Shaping a nanobody against a SpoVT-AbrB domain protein

The starting design is a nanobody that sits against a helix and the neighbouring strands of a SpoVT-AbrB domain-containing protein from Thermoprotei. Every structure and binding outcome here is a computer prediction, with nothing measured.

Target: MMKELRLKVKVDSKGRVTIPQHIRESLSIGTGTYFEMMVDFENKQIVLKPLIKGRSEGIVLDVVVKANTAKDLYEIMNTCIEGGYDIISFNCIHGEAYECTLSVYAIDEEQASKLRRLLHNYLRI

Starting nanobody: QVQLQESGGGLVQAGGSLRLSCAASGTIDGLYFDGWYRQAPGKQREWVAGIFGASMQMYADFVKGRFTISRDNAKNTVFLQMNSLKPEDTAVYYCNRKSLRGRGRHNPWGKGTQVTVSS

The two are predicted to dock like this:
């Protein structure tokens, strides 16, 4: 039984790396699994920890929001952070308003429903 | 946890520029949202600018292109470049860092750095 496996993986032109299938199977990582990315800039290391079902199953809530001002966008982010939601990704396009897609980890369906209510005025879907 | 130290304030004439720095100490444990805030005498502290990750910058409407927030992750420092300063920009400026893990501890406000813009 190996305690440590060392593999070479290559970053492609879009910044992607492949986790080999046998590793994904060994760690029970399926399609659609989210990871927490921890970056150590001093040591130039990236650690990926999967958000795997287990002791506390969580929900990744993908929402599209519209913020008419940067203050509204700040309030959306602050609502997530202060409400105990982990922000996994946040991508915006700024045209007439900020149109953003965000992925937020909620510990359960009740917390996910609460976030949708808190963000009611900004939600697009 | 993380300690934040503001610097770079001072007295400047209207139309002038200042560059504020926010040096963070302590361990980086993930991605975070950094912000600049200001408080003039008799007024509530107000959000000025924010930066999420390396590239997503947000500004309050009153900034109107005059300020630029940036972050140097190698130096663990956040900057606010302030140009075309007006007397109404006079305030104590604070930085604050919020963990993307929503259950992070509240970071207390520091002493801030005074910016005074004379006419």

Numbering runs sequentially along each chain, not by an antibody scheme. The binder's Phe33, Tyr37 and Trp47 surround target Tyr74, while its Phe52, Met56 and Met58 cover a hydrophobic patch including target Leu73, Met77 and Phe90. In CDR3, Lys98 forms a salt bridge with target Glu82, and Leu100 pairs backbones with target Ile87. Each substitution is made in the binder and compared with the baseline, the best design so far.

Asp29, in CDR1, has no steady target contact. Would the Asp29Ser variant be predicted to bind more weakly or more strongly?

Result: probably neither. Ser29 touches target Asp40 and binder Arg101 reaches target Glu36, but these peripheral contacts seem to add little.

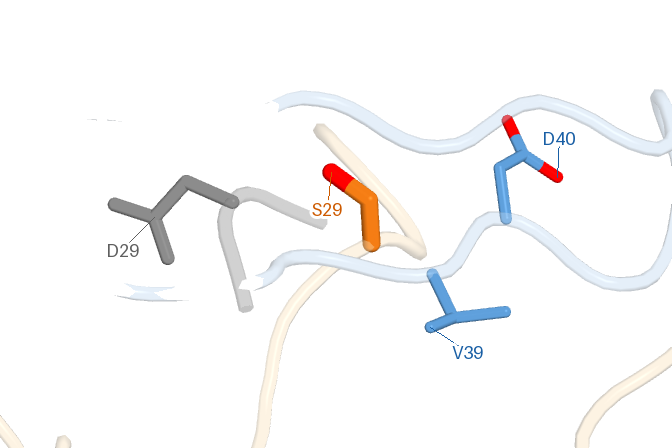
Asp29Ser beside target Val39 and Asp40, with the old binder laid onto the new pose; old side chains are gray, new ones orange and target residues blue. These views use one predicted model apiece and draw its polar contacts as dashes; the text follows the consensus of the predictions, so the two can differ.

Leu31, also in CDR1, makes no lasting contact either. What is the expected effect of Leu31Lys?

Result: it is expected to enhance binding, and Lys31 joins the baseline. The contacts do not explain why: the lysine finds no steady partner, and binder Phe33 loses target Met77.

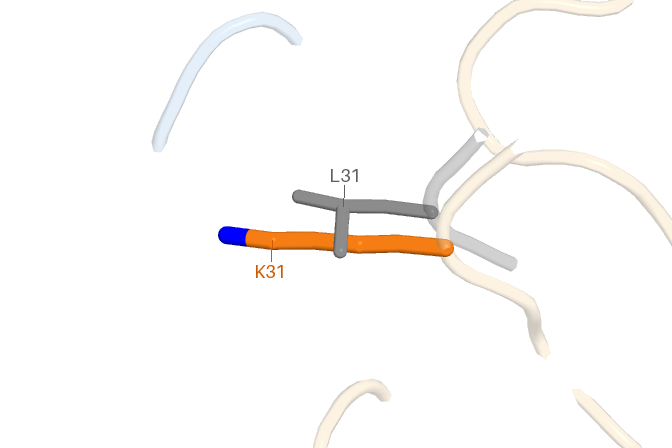
Leu31Lys, with no target residue close enough to draw.

In CDR3, Ser99 grazes target Ile81 and Gly102 grazes Asp86. Leu100 packs against Ile81 and Ile87, and backbone hydrogen bonds join Leu100 to Ile87 and Gly104 to Ile81. Is a variant with Ser99Gln, Leu100Phe, Gly102Ile and Gly104Ala predicted to be affinity-enhancing, affinity-reducing or neutral?

Result: strongly affinity-reducing in the prediction, with no reliable pose. Glycine allows bends that other residues resist, so losing two may distort the loop, though no single substitution can be blamed.

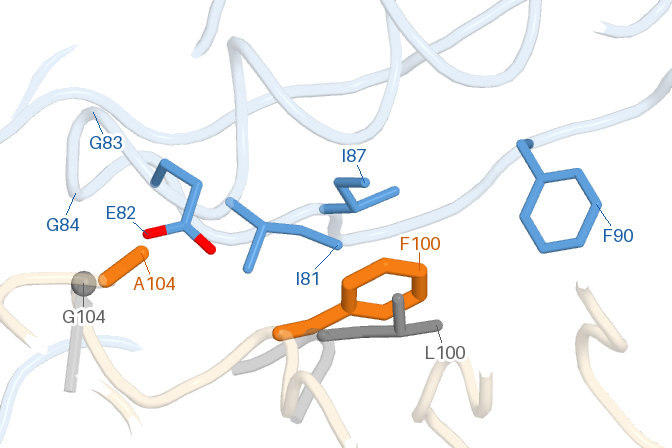
Leu100Phe and Gly104Ala near target Ile81, Glu82, Ile87 and Phe90, with the variant laid onto the earlier pose.

Phe52, in CDR2, rests on target Met77 and Phe90. Is the modelled effect of Phe52Leu on affinity positive, negative or null?

Result: essentially null, so Phe52 stays. Leucine keeps both contacts, suggesting that an aromatic ring is optional here.

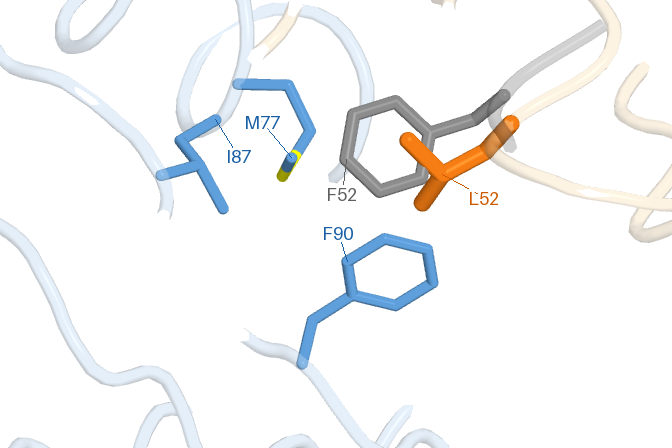
Phe52Leu with target Met77, Ile87 and Phe90.

His106, in CDR3, packs against target Glu82 and hydrogen-bonds to it. Is predicted binding lost with His106Arg?

Result: no, it is preserved, and the baseline stands. Arginine trades the hydrogen bond for a salt bridge with the same residue, apparently an even exchange.

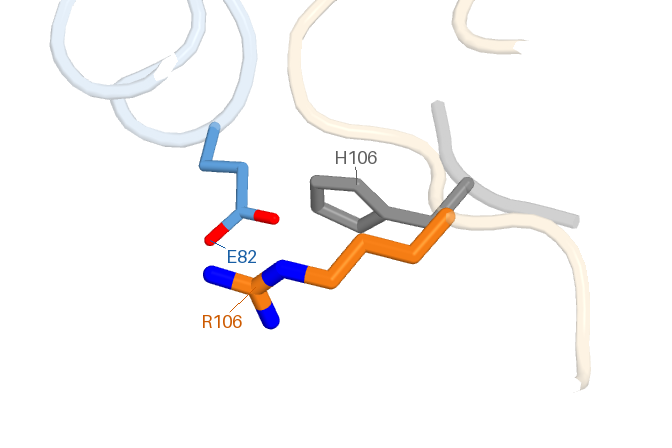
His106Arg with target Glu82.

Back at Phe52, which lies over target Met77 and Phe90, would Phe52Met be expected to weaken or strengthen binding?

Result: probably neither, and Phe52 is again retained. Methionine holds both contacts, and binder Phe33 regains Met77. Like leucine, it seems to supply enough nonpolar surface.

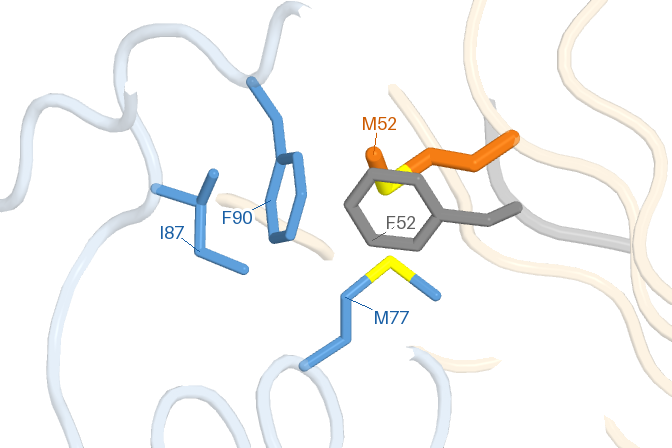
Phe52Met with target Met77, Ile87 and Phe90.

Asp29 has no steady partner, Phe33 packs against target Tyr74, and Tyr59 brushes Ala70. Arg101 lies against target Asp86 and forms a salt bridge with Glu36. What should Asp29Ser, Phe33Leu, Tyr59His and Arg101Tyr do together?

Result: they are expected to enhance binding, and all four enter the baseline. The pose shifts, and Leu33 meets target Tyr74, Met77, Asn78 and Ile81. Binder Lys31 gains a salt bridge to Asp86 and a hydrogen bond to the Ile87 backbone, while Met56 reaches Met77. Ser29 and Tyr101 have no steady contacts, His59 still brushes Ala70, and the Lys98–Ile81 contact and His106–Glu82 hydrogen bond disappear. Leucine may fit the helix better, but the credit belongs to the set.

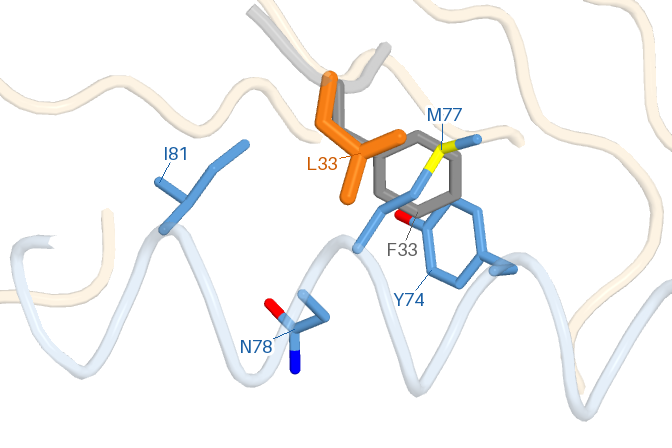
Phe33Leu with target Tyr74, Met77, Asn78 and Ile81, the old binder laid onto the new pose.

Asp34, in CDR1, only skims target Tyr74. Should Asp34Met be classed as enhancing, reducing or neutral for predicted affinity?

Result: neutral by prediction, so Asp34 remains. Met34 makes no steady contact. The pose moves, costing binder Lys31 both its bonds and Leu33 its contact with Asn78. New packing on target Ala70, Met77 and Ile81 may compensate.

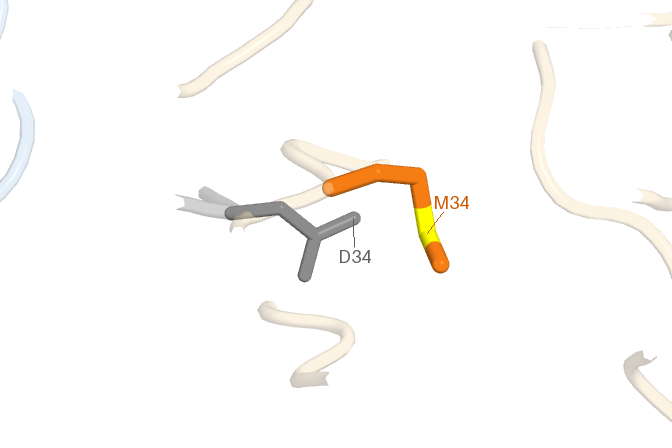
Asp34Met, with no target residue near enough to show.

Met56, in CDR2, packs against target Leu73, Met77 and Phe90. Is the computed effect of Met56Leu positive, negative or null?

Result: positive, and Leu56 is carried forward. It keeps Leu73 and Phe90, while both it and binder Met58 lose Met77. Added contact cannot explain the gain; perhaps the less flexible leucine fits more snugly.

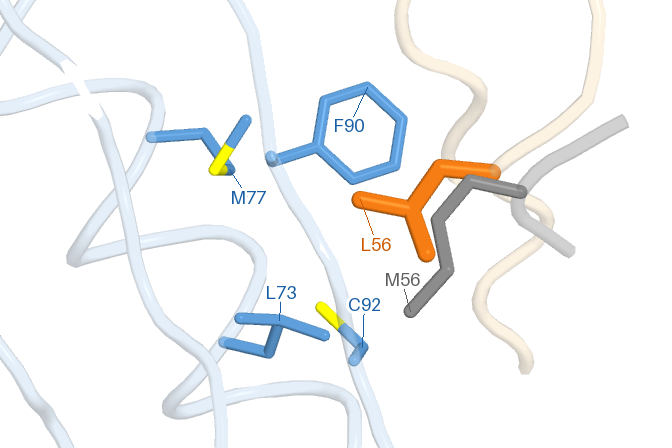
Met56Leu with target Leu73, Met77, Phe90 and Cys92.

Leu33 contacts target Tyr74, Met77, Asn78 and Ile81. Asp34 and Gly50 lightly touch Tyr74, as Ser99 does Ile81. Is predicted binding lost with Leu33His, Asp34Lys, Gly50Pro and Ser99Leu?

Result: yes, it declines sharply, and no dependable pose emerges. A polar histidine may suit this mostly nonpolar face poorly, and proline could strain the backbone, but the effects cannot be separated.

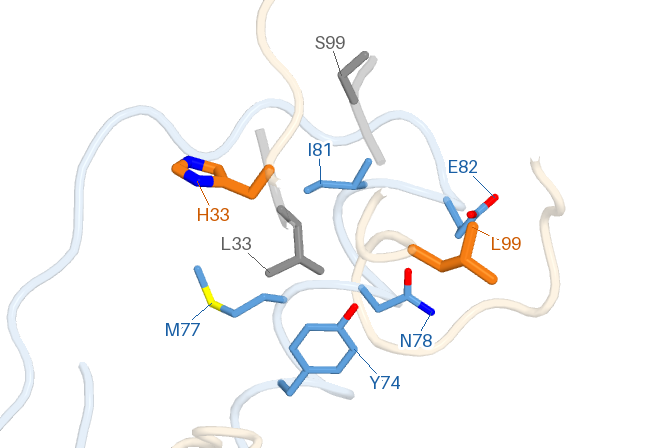
Leu33His and Ser99Leu near target Tyr74, Met77, Asn78, Ile81 and Glu82, with the variant laid onto the earlier pose.

Leu56 touches target Leu73 and Phe90, and Met58 touches Leu73 and Tyr74. Leu100 spans target Ile81, Gly84, Tyr85 and Asp86, while Tyr101 has no steady partner. Would Leu56Val, Met58Gln, Leu100Gln and Tyr101Leu together make predicted binding weaker or stronger?

Result: much weaker, most likely. Val56 and Leu101 make no steady contact, and Gln58 reaches only Ala70. Gln100 lies on Asp86 and Ile87, hydrogen-bonding to the latter's backbone. Binder Lys31 loses its bonds and Phe52 leaves Phe90. Shorter or more polar side chains probably uncover the hydrophobic patch.

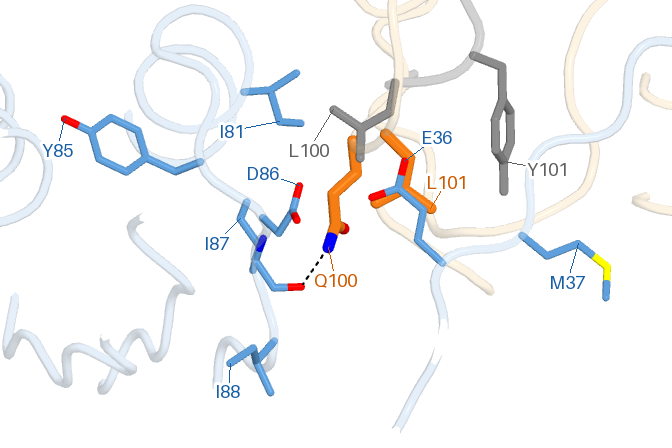
Leu100Gln and Tyr101Leu near target Glu36, Ile81, Asp86 and Ile87.

Phe52 now contacts target Met77, Ile81, Ile87 and Phe90. What effect on binding is expected from Phe52His?

Result: it is expected to diminish binding. His52 keeps only Met77, and the pose shifts, breaking the bonds of binder Lys31 while adding some contacts elsewhere. Since leucine and methionine were tolerated on an earlier baseline, nonpolar character probably matters more than a ring.

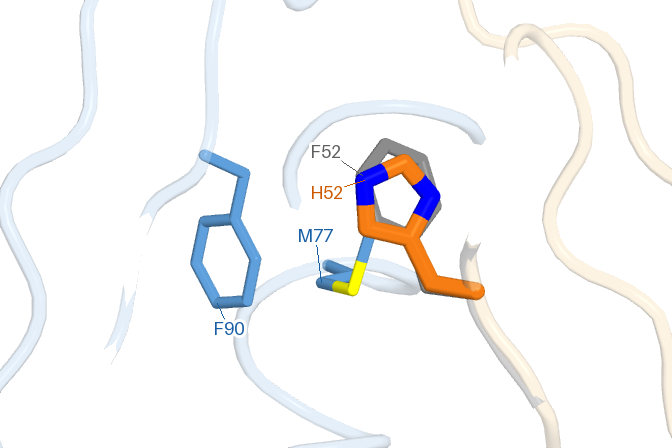
Phe52His with target Met77 and Phe90, the old binder laid onto the new pose.

Leu56 sits on target Leu73 and Phe90. Is Leu56Ala predicted to be affinity-enhancing, affinity-reducing or neutral?

Result: affinity-reducing, as modelled. Alanine keeps Phe90 but appears too short to reach Leu73, which both methionine and leucine contact.

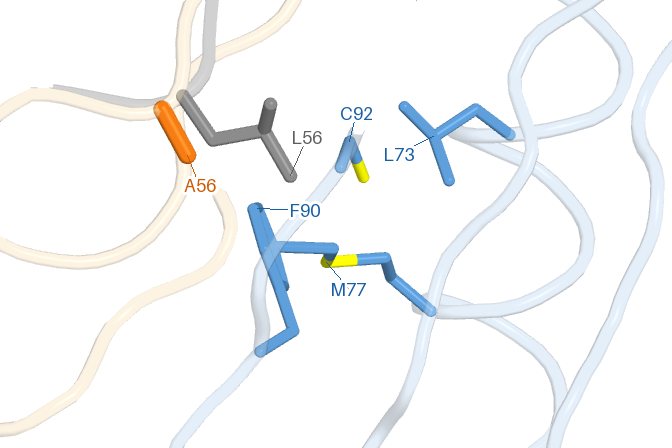
Leu56Ala with target Leu73, Met77, Phe90 and Cys92.

Leu56 and Met58 share target Leu73 and touch Phe90 and Tyr74 respectively. Lys98 bonds to target Asn78 and Glu82, and Leu100 covers Ile81 and Gly84 through Asp86. Is the predicted effect of Leu56Phe, Met58Leu, Lys98Arg and Leu100Phe positive, negative or null?

Result: negative, despite many new contacts. Phe56 adds target Cys92 and Tyr98, while Leu58 trades Tyr74 for Ala70 and Tyr98. Arg98 adds a hydrogen bond to Tyr74. Phe100 settles on Met77, Ile81, Ile87 and Phe90, pairing backbones with Ile87. The pose shifts, however, and binder Lys31 loses its bonds while Leu33 leaves Asn78. The combined bulk may displace a better fit.

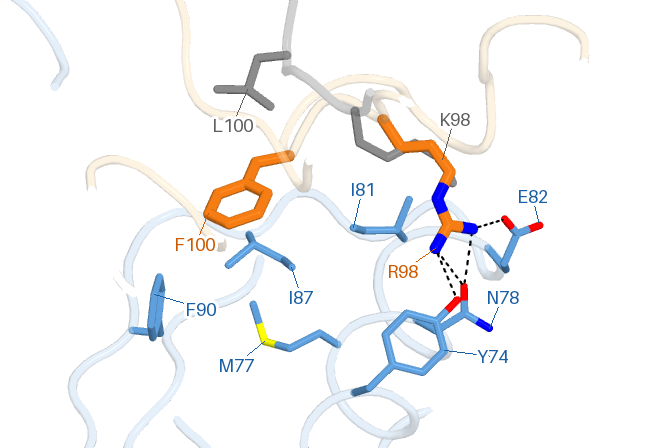
Leu100Phe and Lys98Arg with target Tyr74, Asn78, Glu82, Ile87 and Phe90, the old binder laid onto the new pose.

Lys31 bonds to target Asp86 and the Ile87 backbone, and Met58 rests on Leu73 and Tyr74. Asn96 has no steady contact, and Leu100 covers Ile81 and Gly84 through Asp86. Is modelled binding lost with Lys31Arg, Met58Tyr, Asn96Phe and Leu100Pro?

Result: yes, it falls steeply. Arg31 keeps the salt bridge and touches target Leu51, but drops the backbone bond. Tyr58 adds Met77 and Phe96 reaches Tyr74, while Pro100 retains only Asp86. Binder Leu56 loses both partners and Phe52 leaves Ile81. This lost packing is a plausible cause, though no substitution is isolated.

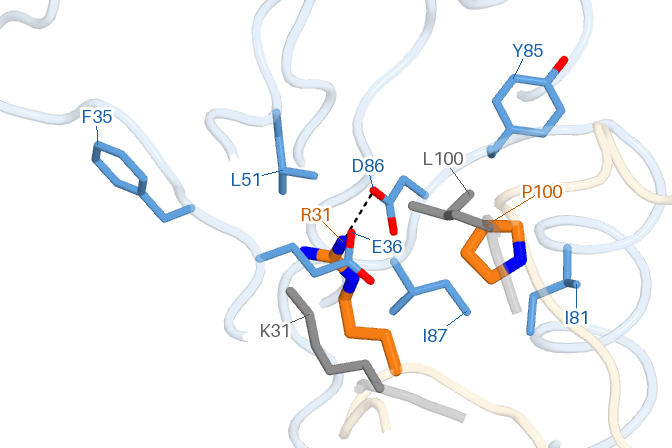
Lys31Arg and Leu100Pro near target Leu51, Ile81, Asp86 and Ile87, the old binder laid onto the new pose.

The best design carries Asp29Ser, Leu31Lys, Phe33Leu, Met56Leu, Tyr59His and Arg101Tyr. It is predicted to bind far better than the start, with moderate confidence in the modelled interface.

Final nanobody: QVQLQESGGGLVQAGGSLRLSCAASGTISGKYLDGWYRQAPGKQREWVAGIFGASLQMHADFVKGRFTISRDNAKNTVFLQMNSLKPEDTAVYYCNRKSLYGRGRHNPWGKGTQVTVSS

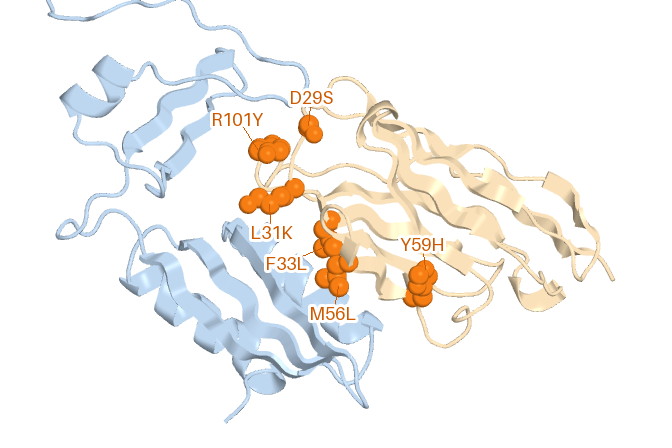
The final complex, with the target pale blue, the binder pale orange and side chains that differ from the start as orange spheres.

The predictions favor nonpolar cover over target Leu73, Tyr74, Met77, Ile81 and Phe90. On the binder, that means leucine at 56 and a sizeable hydrophobic residue at 52. Leu33, Met58 and Leu100 complete the cover, though they were changed only in combinations, and the untested Tyr37 and Trp47 flank target Tyr74.

At the rim, the favored design sets Lys31 against target Asp86 and Lys98 against Asn78 and Glu82, although one variant lost the Lys31 bonds at no net predicted cost. The predictions argue against histidine at 52 and alanine at 56. Less specifically, they disfavor combinations that add prolines, replace CDR3 glycines, or bring polar groups or extra bulk onto the hydrophobic patch.